The target was a surface-adhesin E family protein from Noviherbaspirillum humi.

Target sequence: MKKALLPNEKLLLIAVFATAPAWASWTQVATHDAADVYVDLATVESVGNSKQLWMLANFKERGQGGELSLRSHIEIDCSQHATRQLKGFGHDEAMGKGQMMFSVFKPGDWKEIEGTTGDAVMKVVCSS

Starting minibinder sequence: PIFIITEDYVAIDIPDGDNVITYIVDLETGKVYRSEVPKDEVTDYFEGDEMDPEEVPYPKKLAERGLFLYDHMKDQFDKIL

Co-folded model of the target and the binder:
């Protein structure tokens, strides 16, 4: 197996960066103390008993990874009020703009959704 | 430089003129691989040569930075939702 180490996620990331329209898909759903929170409603998809979608956080302060925004592909279990990040991308400018500083393709653990931001996201995603 | 973190590896892409140098650490084995390709010849799969980990300036630092970035992104996501 000559290339068993990895699929080329960096090529996929380059293609997404080069073709990503920065403004067409994001709807703000909440204001959190740390960030304004957006979802891309066109990406909401039912997968098994869960919903999957893209979310964006515009942080008010630059993160320790160099990022001002984080685009996340997330999964929401509406019946258990839980979420996990499937993958995420840190950008050095707001709204997923600028240079991509890092990408994470390792899914996070399920956690309970809580707080007013979580309630707002759940309301938009799980209302059907 | 761009960090790429997966369940199986951590990679860093380093632009070098018209080329991109990529270092990858396999998180299970600790083996390190290096590639250098022109920017316009990046492909769908990584092809690199195994190298002596001691010849990489940052073998432990690459894996440690990857673990930090994974935990950092998790914390940033968790604080929002």

All structures and effects on binding described here were computed, and none was measured in a laboratory.

The first variant changed the binder's F to V at position 3, and predicted binding was weaker. In the first strand, F3 had formed backbone hydrogen bonds with target M101 and S103 while resting against target F102. V kept the bonds but lost the side-chain contact, probably for lack of reach.

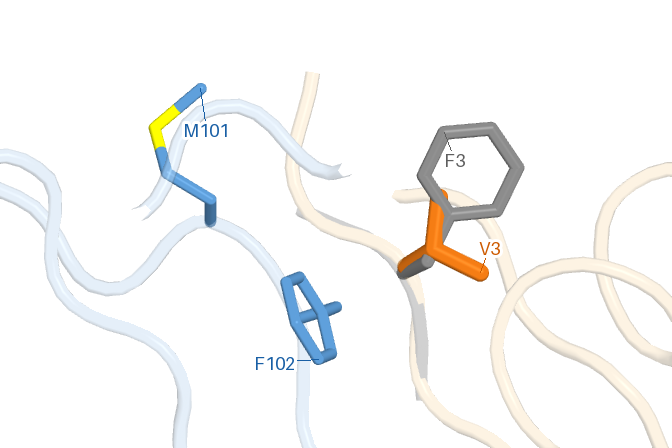
F to V at binder position 3 near target M101 and F102, with the old side chain in gray, the new one in orange and target residues in blue. These views use one predicted model apiece and draw its polar contacts as dashes; a bond that most other predictions lack is treated as absent in the text.

With F to A at position 3 and Y to W at position 9, computed binding went down. A3 also kept the backbone bonds without reaching target F102. In the second strand, Y9 had touched target L6 and hydrogen bonded to the backbone of target P7, which W only grazed. Either loss could have mattered.

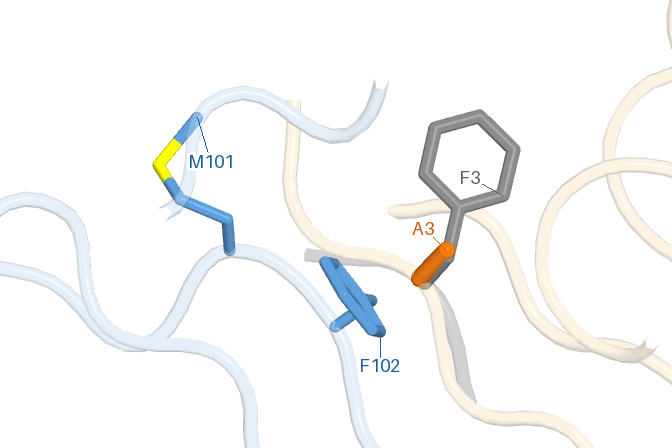
F to A at binder position 3, with target M101 and F102.

Changing L to Q at position 69 made the design far less likely to bind, by the model. This helix residue had lain against target F102, whereas Q only brushed G65, F102 and V104. New contacts elsewhere did not compensate, suggesting that a polar amide was a poor partner for this hydrophobic patch.

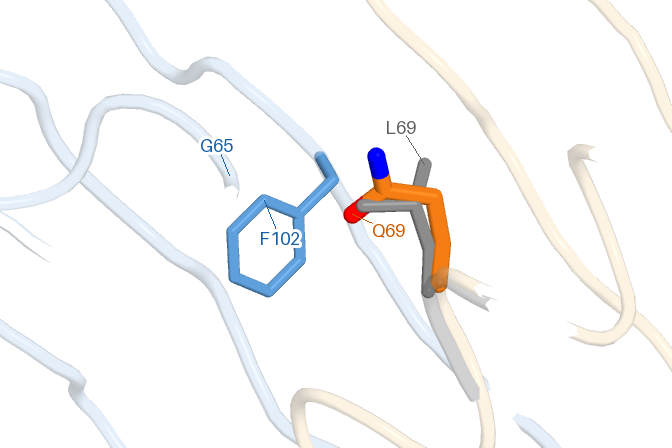
L to Q at binder position 69, with target G65 and F102.

The next variant combined I to V at position 24 with F to I at position 46, and the modelled interaction got stronger. Strand residue 24 still touched target L6. Loop residue 46 traded side-chain contact with L6 for a backbone hydrogen bond to it and contact with target N8. Neither change was tested alone, and both entered the current lead.

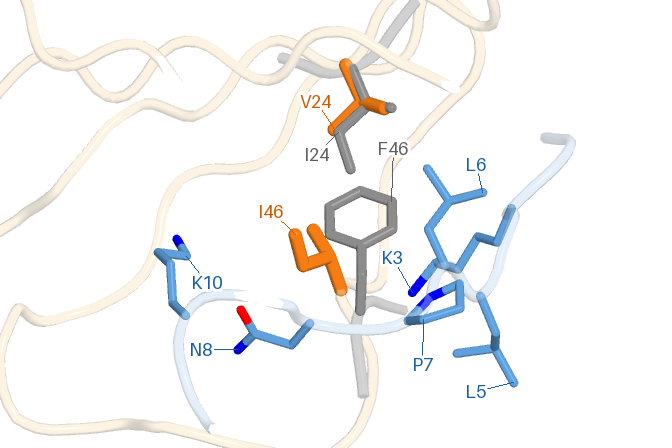
F to I at binder position 46 and I to V at position 24, with target K3, L5, L6, P7, N8 and K10.

For D to F at position 13, the predicted effect was positive, and the change was kept. D13, in the second strand, had formed a salt bridge with target K10, while F had no stable partner. The benefit may have been indirect: binder D78 gained a backbone hydrogen bond to target K111, and binder I80 gained contacts with target H32 and F59.

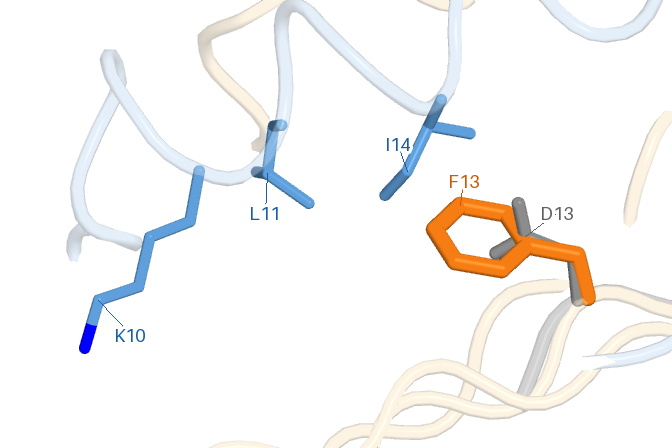
D to F at binder position 13, with target K10, L11 and I14.

Computed binding fell sharply with F to W at position 3 and Q to V at position 76. W preserved the backbone bonds and the contact with target F102. In the helix, V76 still touched target F59 but could not replace the hydrogen bond from Q76 to target E67. That loss was a plausible cause, though the larger ring at position 3 could also have contributed.

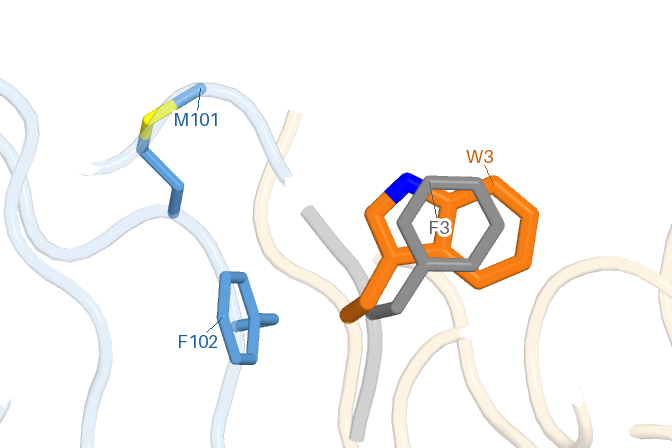
F to W at binder position 3, with target M101 and F102.

Another variant carried F to I at position 3, F to L at position 13 and T to I at position 43. Predicted binding was much weaker. I3 lost both the contact with target F102 and the backbone bond to M101, keeping only the bond to S103. Positions 13 and 43 had no lasting contacts before or after, so the visible damage lay in the first strand.

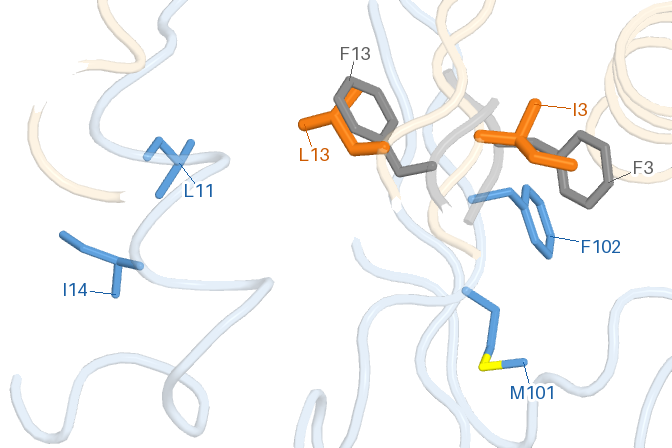
F to I at binder position 3 and F to L at position 13, with target L11, I14, M101 and F102.

After D to E at position 44 and E to P at position 50, the modelled interaction got much weaker. Both loop positions let go of the target: D44 had touched N8, and E50 had shared a backbone hydrogen bond with K2. Proline has no backbone NH and restricts loop shape, which may have contributed.

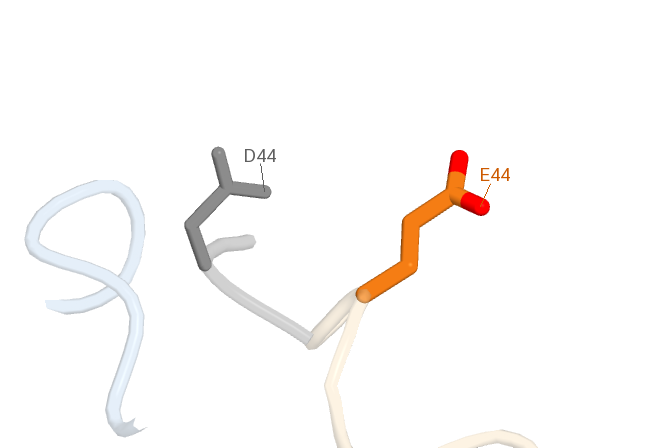
D to E at binder position 44, with the old binder laid onto the new pose and no target residue close enough to draw.

Together, Y to F at position 33, K to R at position 79 and I to V at position 80 left predicted binding about the same. Strand residue 33 added target K3 to its contact with A4. R79 kept the backbone bond to target H32 but lost A34, and the smaller V80 touched target A57 instead of H32, V37 and F59. Gains and losses may have cancelled, and the current lead stayed.

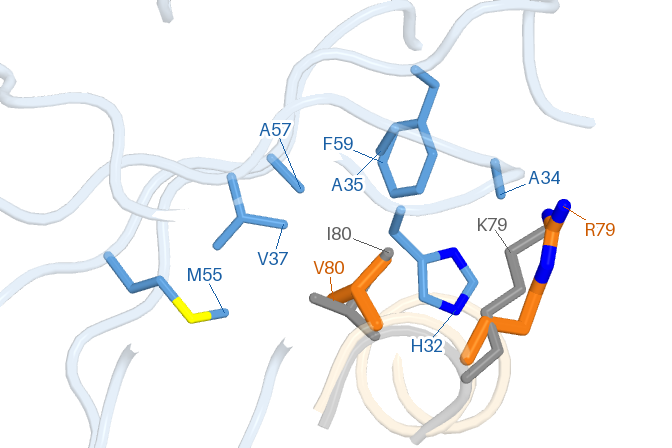
I to V at binder position 80 and K to R at position 79, with target H32, A34, A35, V37, M55, A57 and F59.

The predicted effect of F to D at position 13, Y to N at position 45 and K to R at position 79 was strongly negative. D13 only skimmed target I14 and did not recover its salt bridge. Loop residue Y45 had rested on target L5 and N8, but the shorter N hardly reached N8. R79 behaved as before and had been tolerated in the previous variant, making the other two changes likelier causes.

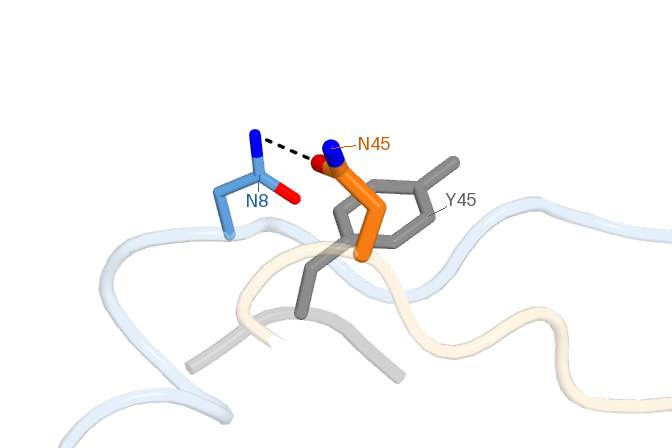
Y to N at binder position 45 near target N8, with the old binder laid onto the new pose.

Computed binding held roughly steady with Y to Q at position 9 and F to L at position 77, and neither was adopted. Q9 barely met target L6 and P7, where Y had rested on P7. Helix residue F77 had touched target M55, S72, I74 and T83 through Q85, while L met only L70, S72 and Q85. The contacts did not explain why this cost so little.

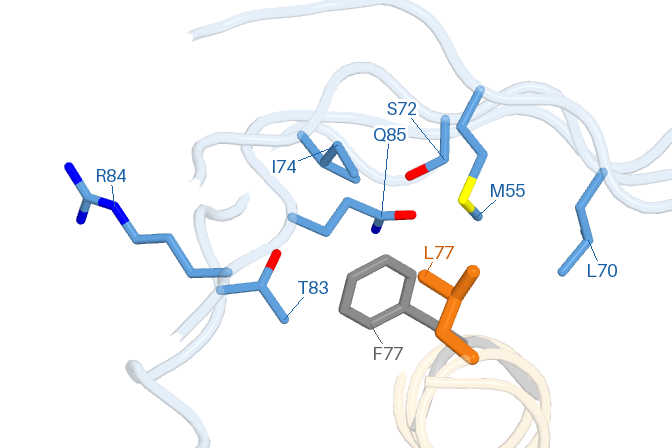
F to L at binder position 77, with target M55, L70, S72, I74, T83, R84 and Q85.

On its own, F to T at position 77 left the design about as likely to bind, by the model. The ring's broad contacts gave way to a hydrogen bond with target Q85. The current lead kept F, but both substitutions suggested that this site did not require an aromatic side chain.

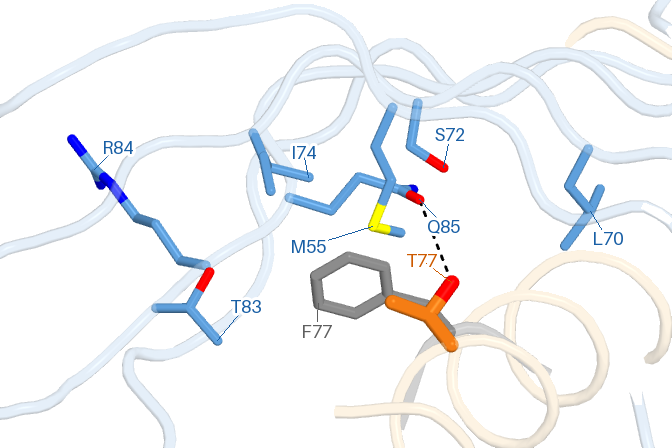
F to T at binder position 77, with target M55, L70, S72, I74, T83, R84 and Q85.

With I to F at position 2 and E to Q at position 50, the modelled interaction got weaker. I2 had touched target F17, and F spread over V16, F17 and M100 through F102. However, binder F3 lost its contact with F102, perhaps displaced by the new ring. Q50 also lost the backbone bond to target K2, as proline had.

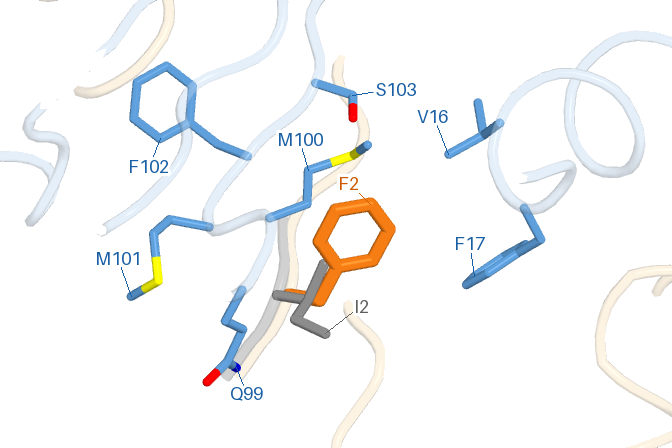
I to F at binder position 2, with target V16, F17 and Q99 through S103.

Changing T to W at position 43 and K to H at position 79 sent computed binding far down. W43 reached target I14, where T had made no regular contact. H79 kept the backbone bond to target H32 and leaned on that residue instead of A34, while binder I80 lost H32. Crowding there was possible, but the changes were not separated.

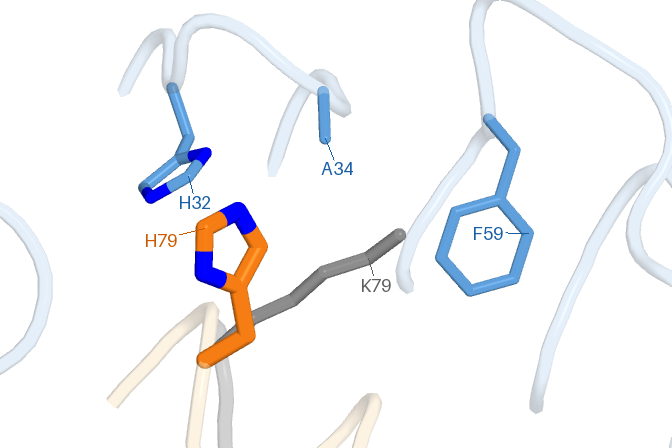
K to H at binder position 79, with target H32, A34 and F59.

Next came I to F at position 46, Y to M at position 70 and K to F at position 74. Predicted binding was stronger, and all three entered the current lead. The restored F46 only grazed target A4 and L5, where I had touched L6 and L11. In the helix, M70 kept the contacts with target V104 and K106. K74 had lacked a stable partner, whereas F lay against target V104, P7's distant counterpart P107, and G108. This added nonpolar contact was a plausible but unisolated source of the gain.

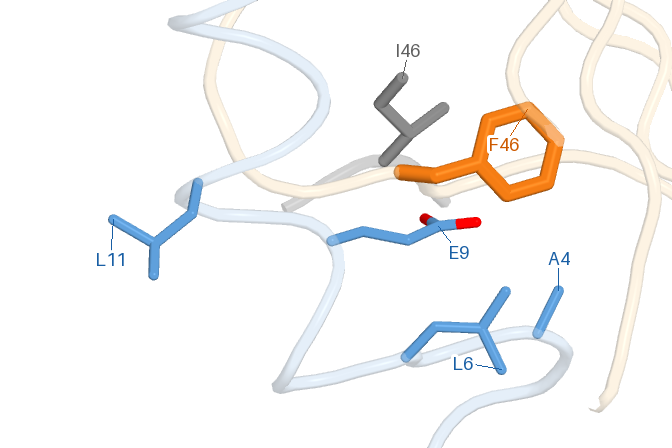
I to F at binder position 46, with target A4, L6, E9 and L11.

A variant with I to L at position 2, Y to E at position 33 and F to N at position 46 was far less likely to bind, by the model. L2 settled on target M100, which I had only brushed. E33 lost the contacts with target K3 and A4, and N46 lost the light touch on A4 and L5. Replacing two rings with polar groups may have loosened the hold on the target's N-terminal segment. Binder L81 also lost its backbone bonds to target K111 and E114.

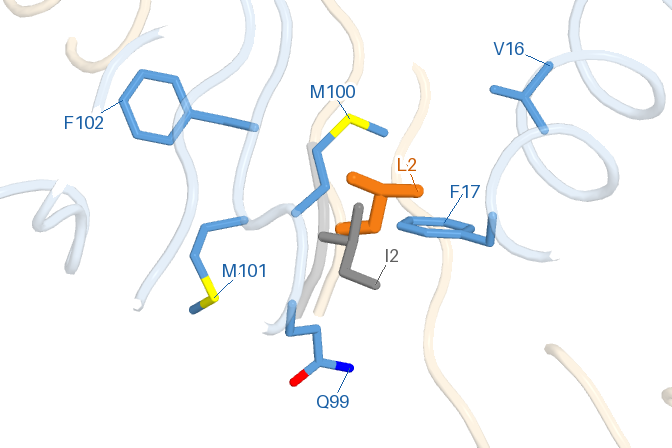
I to L at binder position 2, with target V16, F17 and Q99 through F102.

For F to I at position 13, the predicted effect was about neutral, and F was retained. In the current lead F13 touched target L13, while I had no consistent contact, so that interaction appeared dispensable.

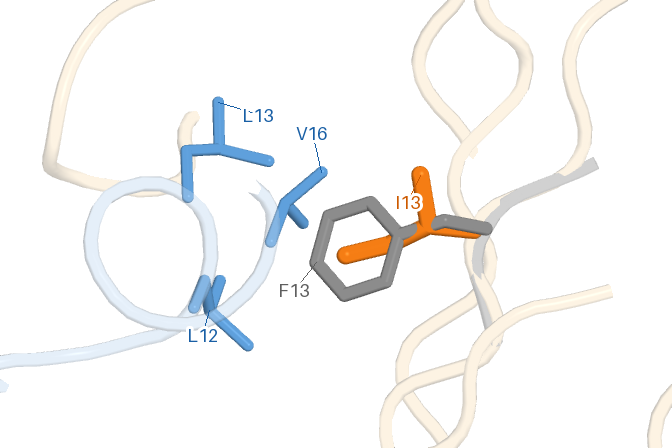
F to I at binder position 13, with target L12, L13 and V16.

The best design overall carried D to F at position 13, I to V at position 24, Y to M at position 70 and K to F at position 74. Its predicted binding was much stronger than that of the starting design, and its interface was modelled with confidence.

Final sequence: PIFIITEDYVAIFIPDGDNVITYVVDLETGKVYRSEVPKDEVTDYFEGDEMDPEEVPYPKKLAERGLFLMDHMFDQFDKIL

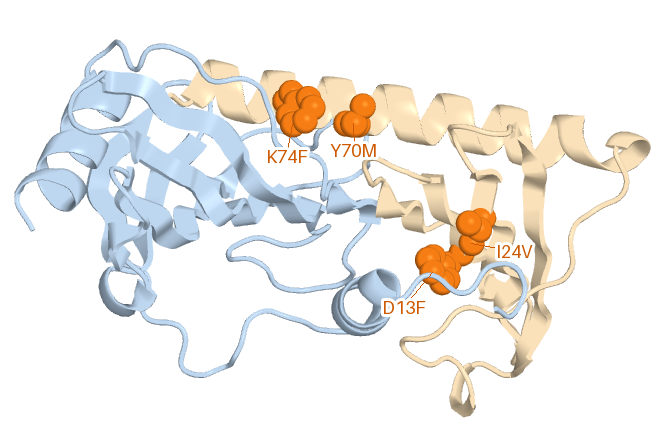
The final complex, with the target in pale blue, the binder in pale orange and side chains that differ from the start as orange spheres.

The predictions favored a binder that paired its first strand, through positions 3 and 5, with the backbone of target M101, S103 and F105, and laid a helix alongside. Around target F102, they favored F at binder position 3 and hydrophobic L at 69. The best design also covered target V104 with nonpolar M70, M73 and F74, hydrogen bonded to target E67 through H72 and Q76, and placed I80 and L81 on hydrophobic surface including target V37, F59, M55 and V121. Of these, positions 72, 73 and 81 were never varied. Binder position 13 did better with F or I than with D, and position 77 accepted F, L or T.

The clearest things to avoid, by the model, were a small side chain at binder position 3 and a polar one at 69. Losing the hydrogen-bonding side chain at 76, replacing E50, or putting polar residues in place of the rings at 33, 45 and 46 also accompanied weaker predicted binding, though only alongside other changes.